# Shaping a nanobody against an OmpR/PhoB-type domain

The surface covered by this nanobody is a largely hydrophobic patch on an OmpR/PhoB-type domain-containing protein from Bacillota. It spans an exposed strand edge, one face of a helix, the loop that follows and residues near the C terminus.

Target sequence: MEYRRVIVHEQEIALTVKEFDILVLLIMNPGRVFTYEVIMDLVWNEDYTYYSRKAINNHVSNLRKKLKTEPGDPDYIKSVTGIGYKFALP

Starting nanobody sequence: ELQLVESGGGLVQAGGSLTVSCAASGRTSDILVMGWSRQAPGKERELVAVITPGIIIFYADTVKGRFTISRDNAKNTLYLQMNSLKPEDTAMYYCAARLDDSNQQPYWGQGTQVTVSG

Co-folded model of the target and the binder:
């Protein structure tokens, strides 16, 4: 499995390709809400299906856990209920 | 208006090191994401490195382990330390910033040329 290098609090964190691509999509467009359908298209290059939301949510959950290297770290990846995700300040 | 000015480019031998800088002025407190991109002649601009306020840093695979991005918030200056330079690193290096104003295009500097010979 190919990994991407990300550094949080001077610690190197290994992200899967999907986790990294989601992170970059959100960070490079701060404040923009990306719908589940758009995330599936841009990150997976696949059509949105019945199971796509669960797949996206699982990857974001893993990404969030990996980005929290210390207690009290803010969560910059925000859920927009029923719609998708965005990057924003806490 | 936010302004970005790059400096520190130049000619360097393959295997050498160089640091480029980006001085930010204006709306610097609104900056959410900063980064470096590069464009070689006849090629598309490619992302090199990104840094965020949460100290999240990531690099393109092509520069992994060789380049280091850092930011001095007191001086409003972004740095890119480039080690083990290769001729394929030859490009115009651009600083970019994105503000917490989601409808704006990124702010770009004019660029600084890095040329790696050998």
């Amino acid at each position: 499995m190919e990994y991407r290098r990300v550094i949080v609090h001077e610690q190197e964190i290994a992200l899967t390709v999907k986790e990294f691509d989601i992170l970059v999509l959100l960070i490079m467009n701060p404040g923009r809400v990306f719908t589940y359908e758009v995330i599936m298209d841009l990150v997976w290059n696949e059509d949105y299906t019945y199971y796509s939301r669960k797949a996206i949510n699982n990857h974001v959950s893993n990404l969030r856990k990996k980005l929290k290297t210390e207690p009290g770290d803010p969560d910059y990846i925000k859920s927009v209920t029923g719609i998708g995700y965005k990057f924003a300040l806490p | 208006e936010l302004q970005l000015v790059e400096s520190g480019g130049g000619l360097v031998q393959a295997g050498g090191s160089l640091t480029v800088s980006c001085a930010a002025s204006g709306r610097t407190s609104d900056i959410l994401v900063m980064g470096w991109s590069r464009q070689a002649p006849g090629k598309e601009r490619e992302l090199v490195a990104v840094i965020t306020p949460g100290i999240i840093i990531f690099y393109a695979d092509t520069v992994k382990g060789r380049f280091t991005i850092s930011r001095d918030n007191a001086k409003n200056t972004l740095y890119l330390q480039m080690n083990s330079l290769k001729p394929e690193d030859t490009a115009m290096y651009y600083c970019a910033a994105r503000l917490d104003d989601s409808n704006q295009q990124p702010y770009w500097g004019q660029g600084t040329q890095v040329t790696v010979s050998g």

Numbering is sequential along each chain and follows no antibody scheme. In the starting design, the binder's CDR2 loop pairs Ile57 with the backbone of target Ile7 and sets Phe58 among target Val6, Phe20, Val24 and Ile27. CDR1 and CDR3 gather around target Pro30.

All structures and outcomes described here are computed, and none has been confirmed by experiment. Each mutant is made from, and compared with, the best design so far, called the baseline.

## 1. L32F and F58W

The predicted effect of L32F with F58W on binding is a loss. In the baseline, Leu32 of CDR1 lies against target Pro30, Phe87 and Leu89, while binder Phe58 covers the helix. The mutant cannot be placed reliably on the target, so crowding by either larger side chain is only a conjecture.

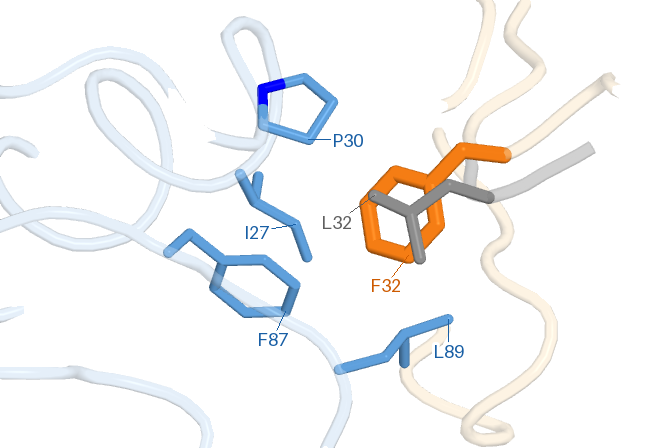
L32F beside target Ile27, Pro30, Phe87 and Leu89, with the old side chain gray, the new one orange and the target's residues blue. Dashes in these pictures mark polar contacts in a single prediction; the text counts only contacts that most of the models share.

## 2. L32A and P53V

The L32A and P53V mutant, set against the baseline, is a stronger predicted binder. Ala32 keeps target Pro30 and Leu89 but releases Phe87. In CDR2, Val53 grazes target Tyr76, as proline does, and also Leu89. These contacts hardly explain the gain, though removing proline may let the loop relax. Both mutations are carried forward.

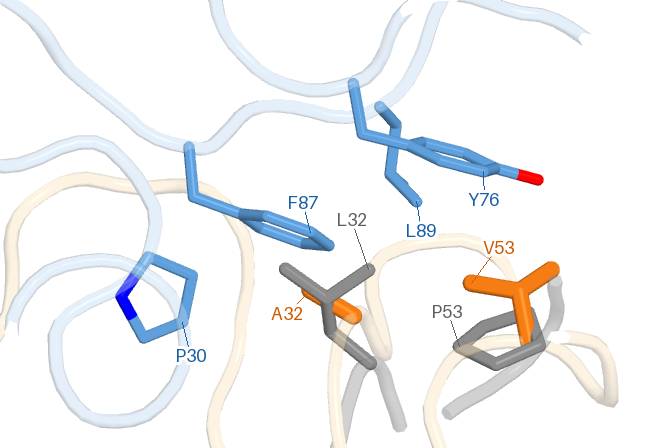
L32A and P53V among target Pro30, Tyr76, Phe87 and Leu89.

## 3. I57F and R98V

As a variant of the baseline, I57F with R98V is expected to bind more weakly. Binder Ile57 pairs with target Ile7, while Arg98 of CDR3 hydrogen-bonds to the backbone of target Met28 and touches Pro30. Two anchoring positions change together, and the modelled complex is too uncertain to show which matters.

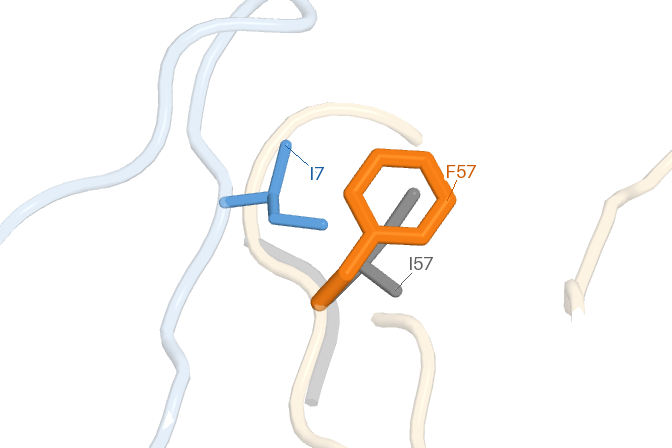
I57F next to target Ile7.

## 4. R98V and L99I

The binding prediction for R98V with L99I is a loss. Val98 still meets target Pro30, but its short hydrocarbon side chain cannot hydrogen-bond to Met28. Ile99 lacks even leucine's faint contact with target Pro30. The missing bond is a plausible cause, although the two mutations are not separated.

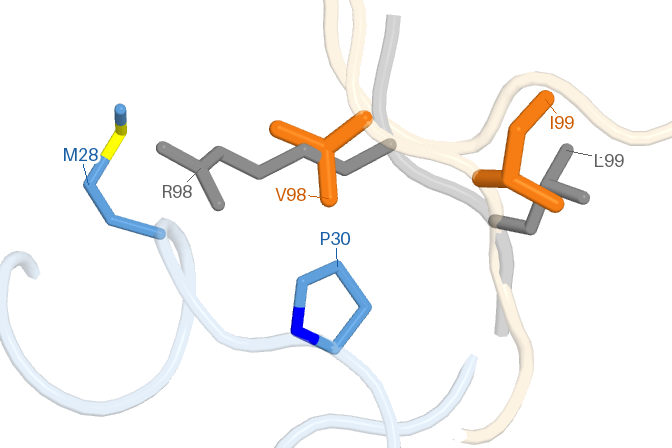
R98V and L99I near target Met28 and Pro30.

## 5. T52A and R98K

Set against the baseline, the T52A and R98K mutant is predicted to bind more strongly. Ala52 retains threonine's contact with target Ile27 while shedding a hydroxyl, which may suit that nonpolar neighbour. Lys98, a donor like arginine, preserves the bond to target Met28. Binder Val33 also gains target Pro30, and binder Val53 gains target Phe87. The pair joins the baseline.

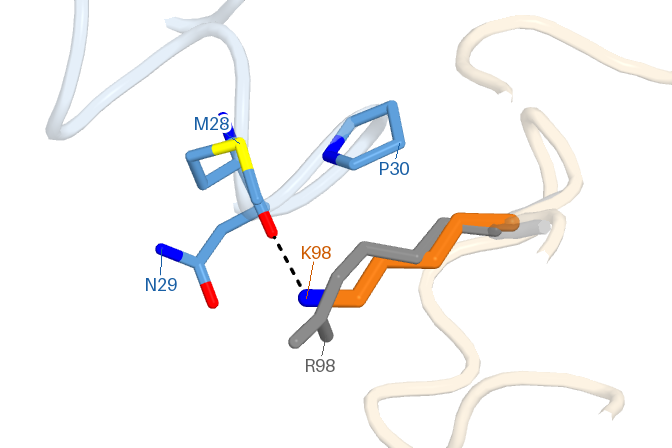
R98K alongside target Met28, Asn29 and Pro30.

## 6. V33L and D100L

As a variant of the baseline, V33L with D100L is a weaker modelled binder. Leu33 trades target Ile27 for Met28 and keeps Pro30. In CDR3, Leu100 still touches target Leu89 but loses aspartate's hydrogen bond to that residue's backbone, along with the Ala88 contact. The bond from binder Ser102 to target Gly31 also disappears, suggesting a less secure loop.

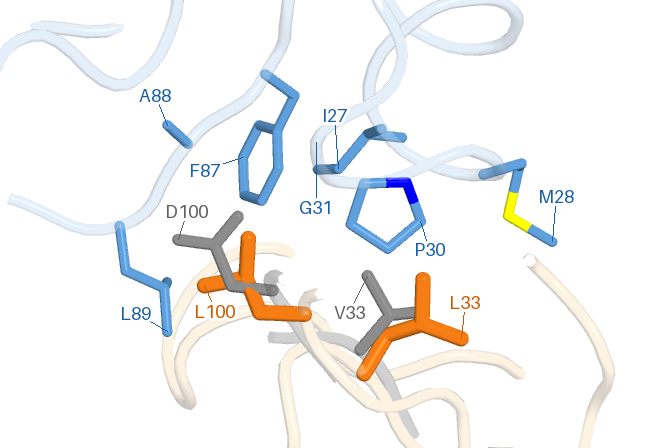
V33L and D100L with target Ile27, Met28, Pro30, Ala88 and Leu89.

## 7. I55V

The computed verdict on I55V is a gain in binding. One carbon shorter, this CDR2 residue keeps its contact and backbone hydrogen bond with target His9 but withdraws from Tyr76. Binder Ile56 now reaches target Phe87, although binder Ser102 loses its bond to target Gly31. The more compact side chain may seat CDR2 better, and Val55 is retained.

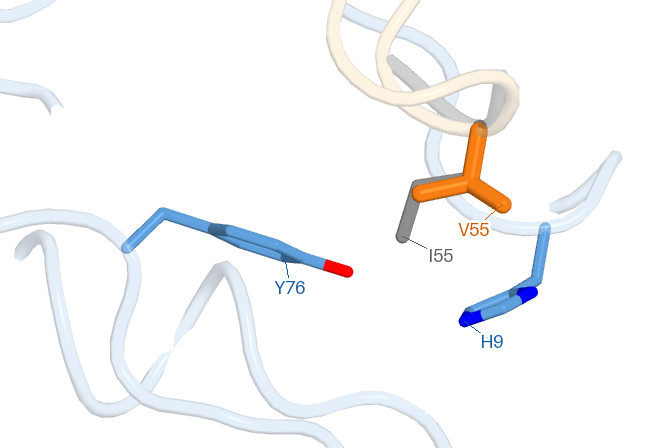
I55V beside target His9 and Tyr76.

## 8. L99Y

The L99Y mutant, compared with the baseline, is a stronger predicted binder. Tyrosine, like leucine, only brushes target Pro30, so direct contact does not explain the result. The effect may be indirect: framework Leu47 gains target Met28 and binder Asp100 gains target Pro30, while binder Ile56 leaves target Ile27. Tyr99 enters the baseline.

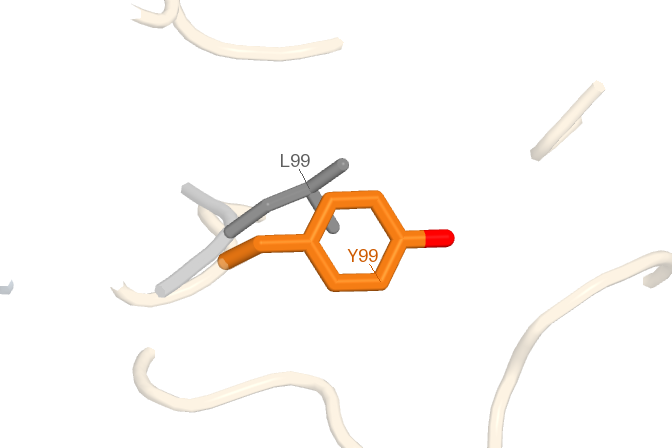
L99Y, with no target residue close enough to be drawn.

## 9. V33E and V55I

As a variant of the baseline, V33E with V55I is predicted to bind far more weakly. Glu33 keeps target Pro30 but loses Ile27, Ile55 regains target Tyr76, and binder Phe58 slips from target Phe20. Placing a carboxylate against a hydrophobic surface is probably costly, but reversing the favorable I55V may also contribute.

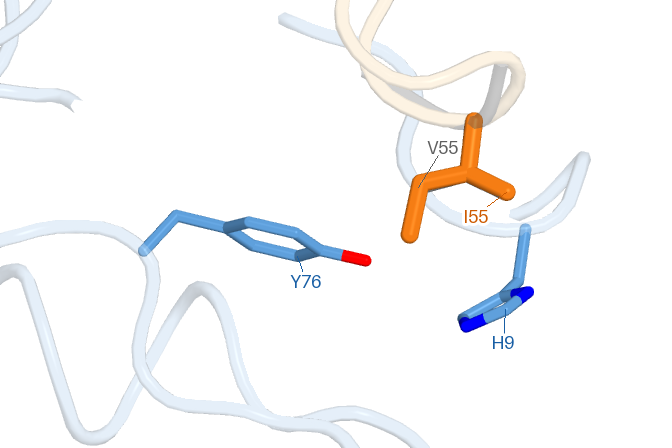
V55I beside target His9 and Tyr76.

## 10. F58M and Y59D

The modelled binding outcome for F58M with Y59D is a loss. Met58 exchanges target Phe20 for Leu23. Asp59 forms a salt bridge with target Arg5, whereas tyrosine merely skims Ile7. The bridge apparently cannot offset the other changes, which include binder Val33 leaving target Ile27 and binder Asp61 approaching the similarly charged target Glu2.

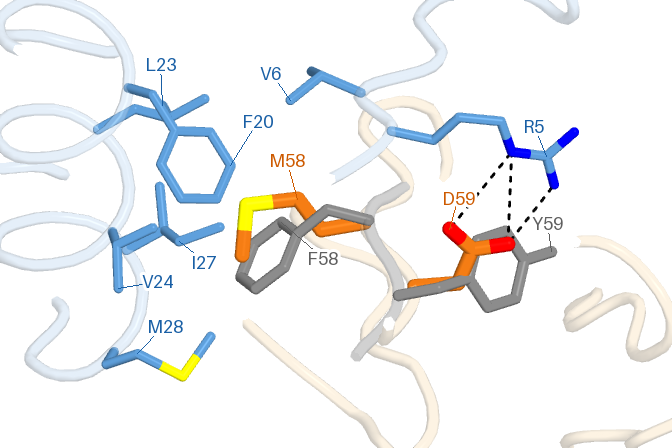
F58M and Y59D with target Arg5, Phe20, Leu23, Val24 and Ile27.

## 11. D100L

Set against the baseline, the D100L mutant is a far weaker predicted binder. Leucine touches the same target residues as aspartate, Pro30, Ala88 and Leu89, but cannot hydrogen-bond to the Leu89 backbone. Binder Ala52 and Ile56 also lose target Phe87. This single mutation suggests that the polar anchor helps position the wider interface.

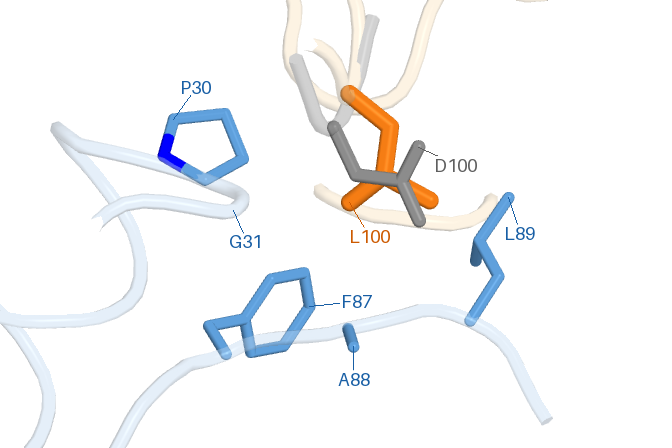
D100L among target Pro30, Gly31, Phe87, Ala88 and Leu89.

## 12. V55L

As a variant of the baseline, V55L is expected to bind far more weakly. Leu55 keeps valine's contact and backbone bond with target His9, but binder Ile56 loses target Phe87. Position 55 seems to prefer valine to either larger aliphatic residue, although so modest a contact change does not explain the size of the drop.

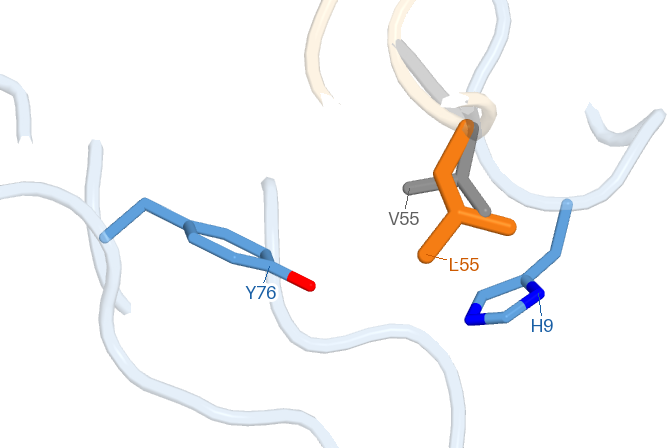
V55L beside target His9 and Tyr76.

## 13. D100T

The binding prediction for D100T is a loss. Thr100 touches only target Leu89, giving up Pro30, Ala88 and the backbone hydrogen bond. Binder Ala52 and Ile56 again leave target Phe87. Polarity alone appears insufficient, perhaps because threonine's hydroxyl lacks the reach and charge of a carboxylate.

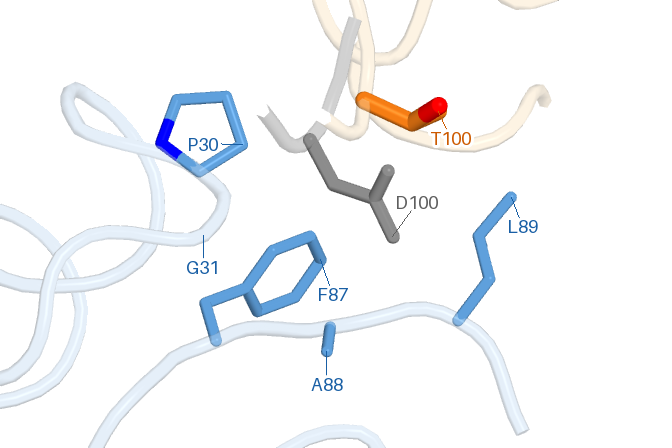
D100T among target Pro30, Gly31, Phe87, Ala88 and Leu89.

## 14. V53D and F58Y

The V53D and F58Y mutant, set against the baseline, is a weaker computed binder. Asp53 gains a hydrogen bond to target Tyr76 and contact with Leu89, but loses Phe87. Tyr58 keeps target Phe20 and Val24 but loses Ile27. Both mutations add polarity at hydrophobic sites, which may cost more than the new bond returns.

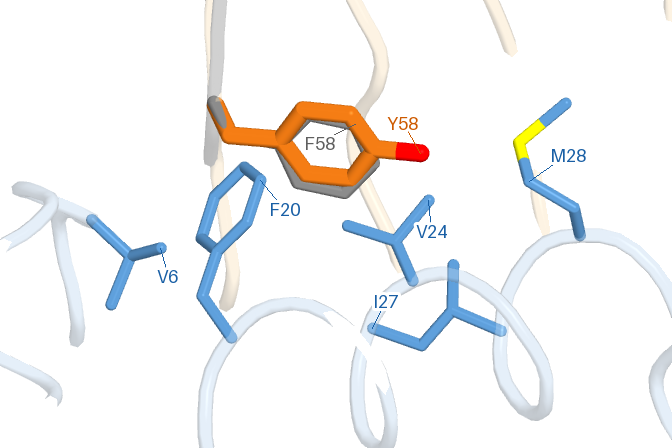
F58Y with target Val6, Phe20, Val24, Ile27 and Met28.

## 15. F58L and Y59N

As a variant of the baseline, F58L with Y59N is predicted to bind less well. Leu58 holds target Phe20 and Ile27 and swaps Val24 for Val6. Asn59, like tyrosine, has only marginal contact with target Ile7. Leucine may cover the helix less fully than a phenyl ring, though an effect of Y59N cannot be excluded.

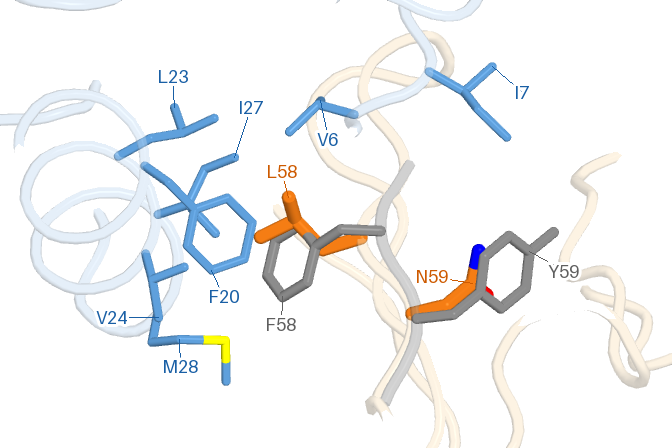
F58L and Y59N with target Val6, Ile7, Phe20, Val24 and Ile27.

## 16. V53L and I57W

The computed effect of V53L with I57W is a large loss of binding. Leu53 adds target Leu89 to valine's contacts, and Trp57 maintains the pairing with target Ile7. Elsewhere some contacts form, but binder Leu47 leaves target Met28 and binder Ala52 leaves target Phe87. Extra bulk may shift the binder, though the contacts give no clear explanation.

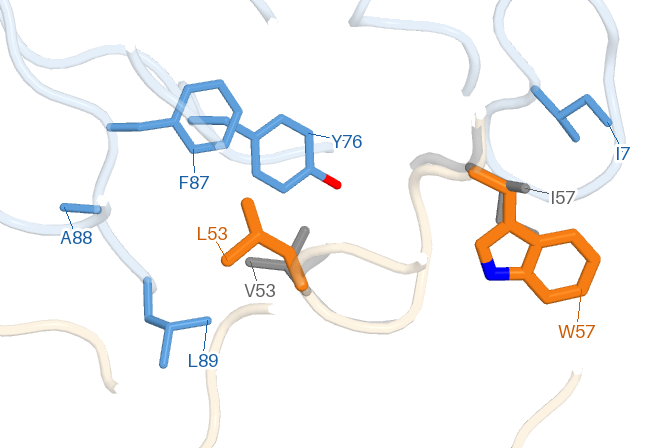
V53L and I57W with target Ile7, Tyr76, Phe87, Ala88 and Leu89.

## 17. V53R and V55G

Set against the baseline, the V53R and V55G mutant is a far weaker predicted binder. Arg53 keeps target Tyr76 and Phe87 and adds Leu89, bringing charge to a mostly nonpolar site. Gly55 loses the backbone bond to target His9 and only grazes the strand edge. Glycine's flexibility may loosen the pairing, but either mutation could be responsible.

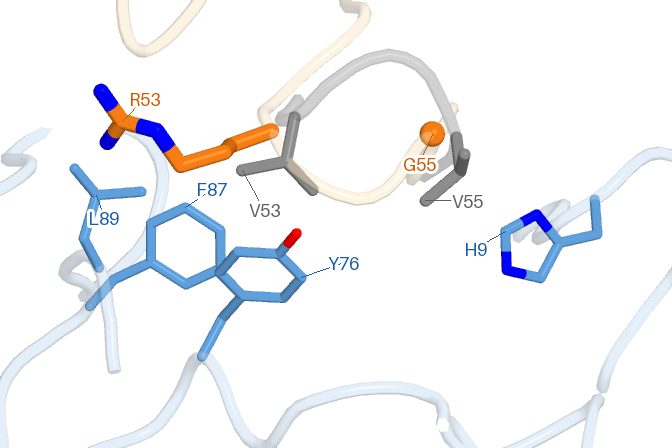
V53R and V55G with target His9, Tyr76, Phe87 and Leu89.

## The resulting design and the target's preferences

The best design is mutant 8, which carries L32A, T52A, P53V, I55V, R98K and L99Y. It is predicted to bind far better than the starting nanobody, and its interface is modelled with confidence.

Final sequence: ELQLVESGGGLVQAGGSLTVSCAASGRTSDIAVMGWSRQAPGKERELVAVIAVGVIIFYADTVKGRFTISRDNAKNTLYLQMNSLKPEDTAMYYCAAKYDDSNQQPYWGQGTQVTVSG

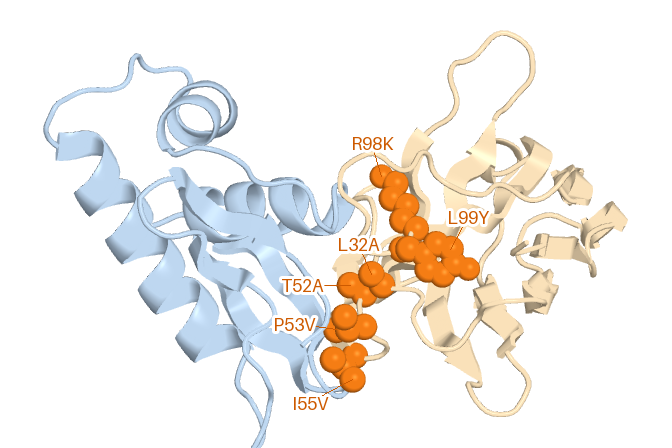
The final complex, with the target pale blue, the binder pale orange and side chains that differ from the start as orange spheres.

The predictions favor a closely fitted hydrophobic interface held by hydrogen bonds to the target's backbone. CDR2 carries most of it: Val55 and Ile57 pair with target His9 and Ile7, Phe58 covers the helix, and Ala52, Val53 and Ile56 surround target Phe87. Valine outperforms isoleucine and leucine at position 55. Every replacement of binder Val33, Ile57 or Phe58 fares worse, although always alongside another mutation.

In CDR3, the predictions favor a long hydrogen-bond donor at 98 for target Met28 and aspartate at 100 for target Leu89. Tyrosine at 99 helps with little direct contact, while the alanines at binder positions 32 and 52 are supported only as members of pairs.

The changes to avoid, on this computed evidence, are removing the bonds to the target's backbone, enlarging CDR2 side chains and placing charge at binder positions 33 or 53. An added contact or salt bridge does not by itself signal stronger predicted binding.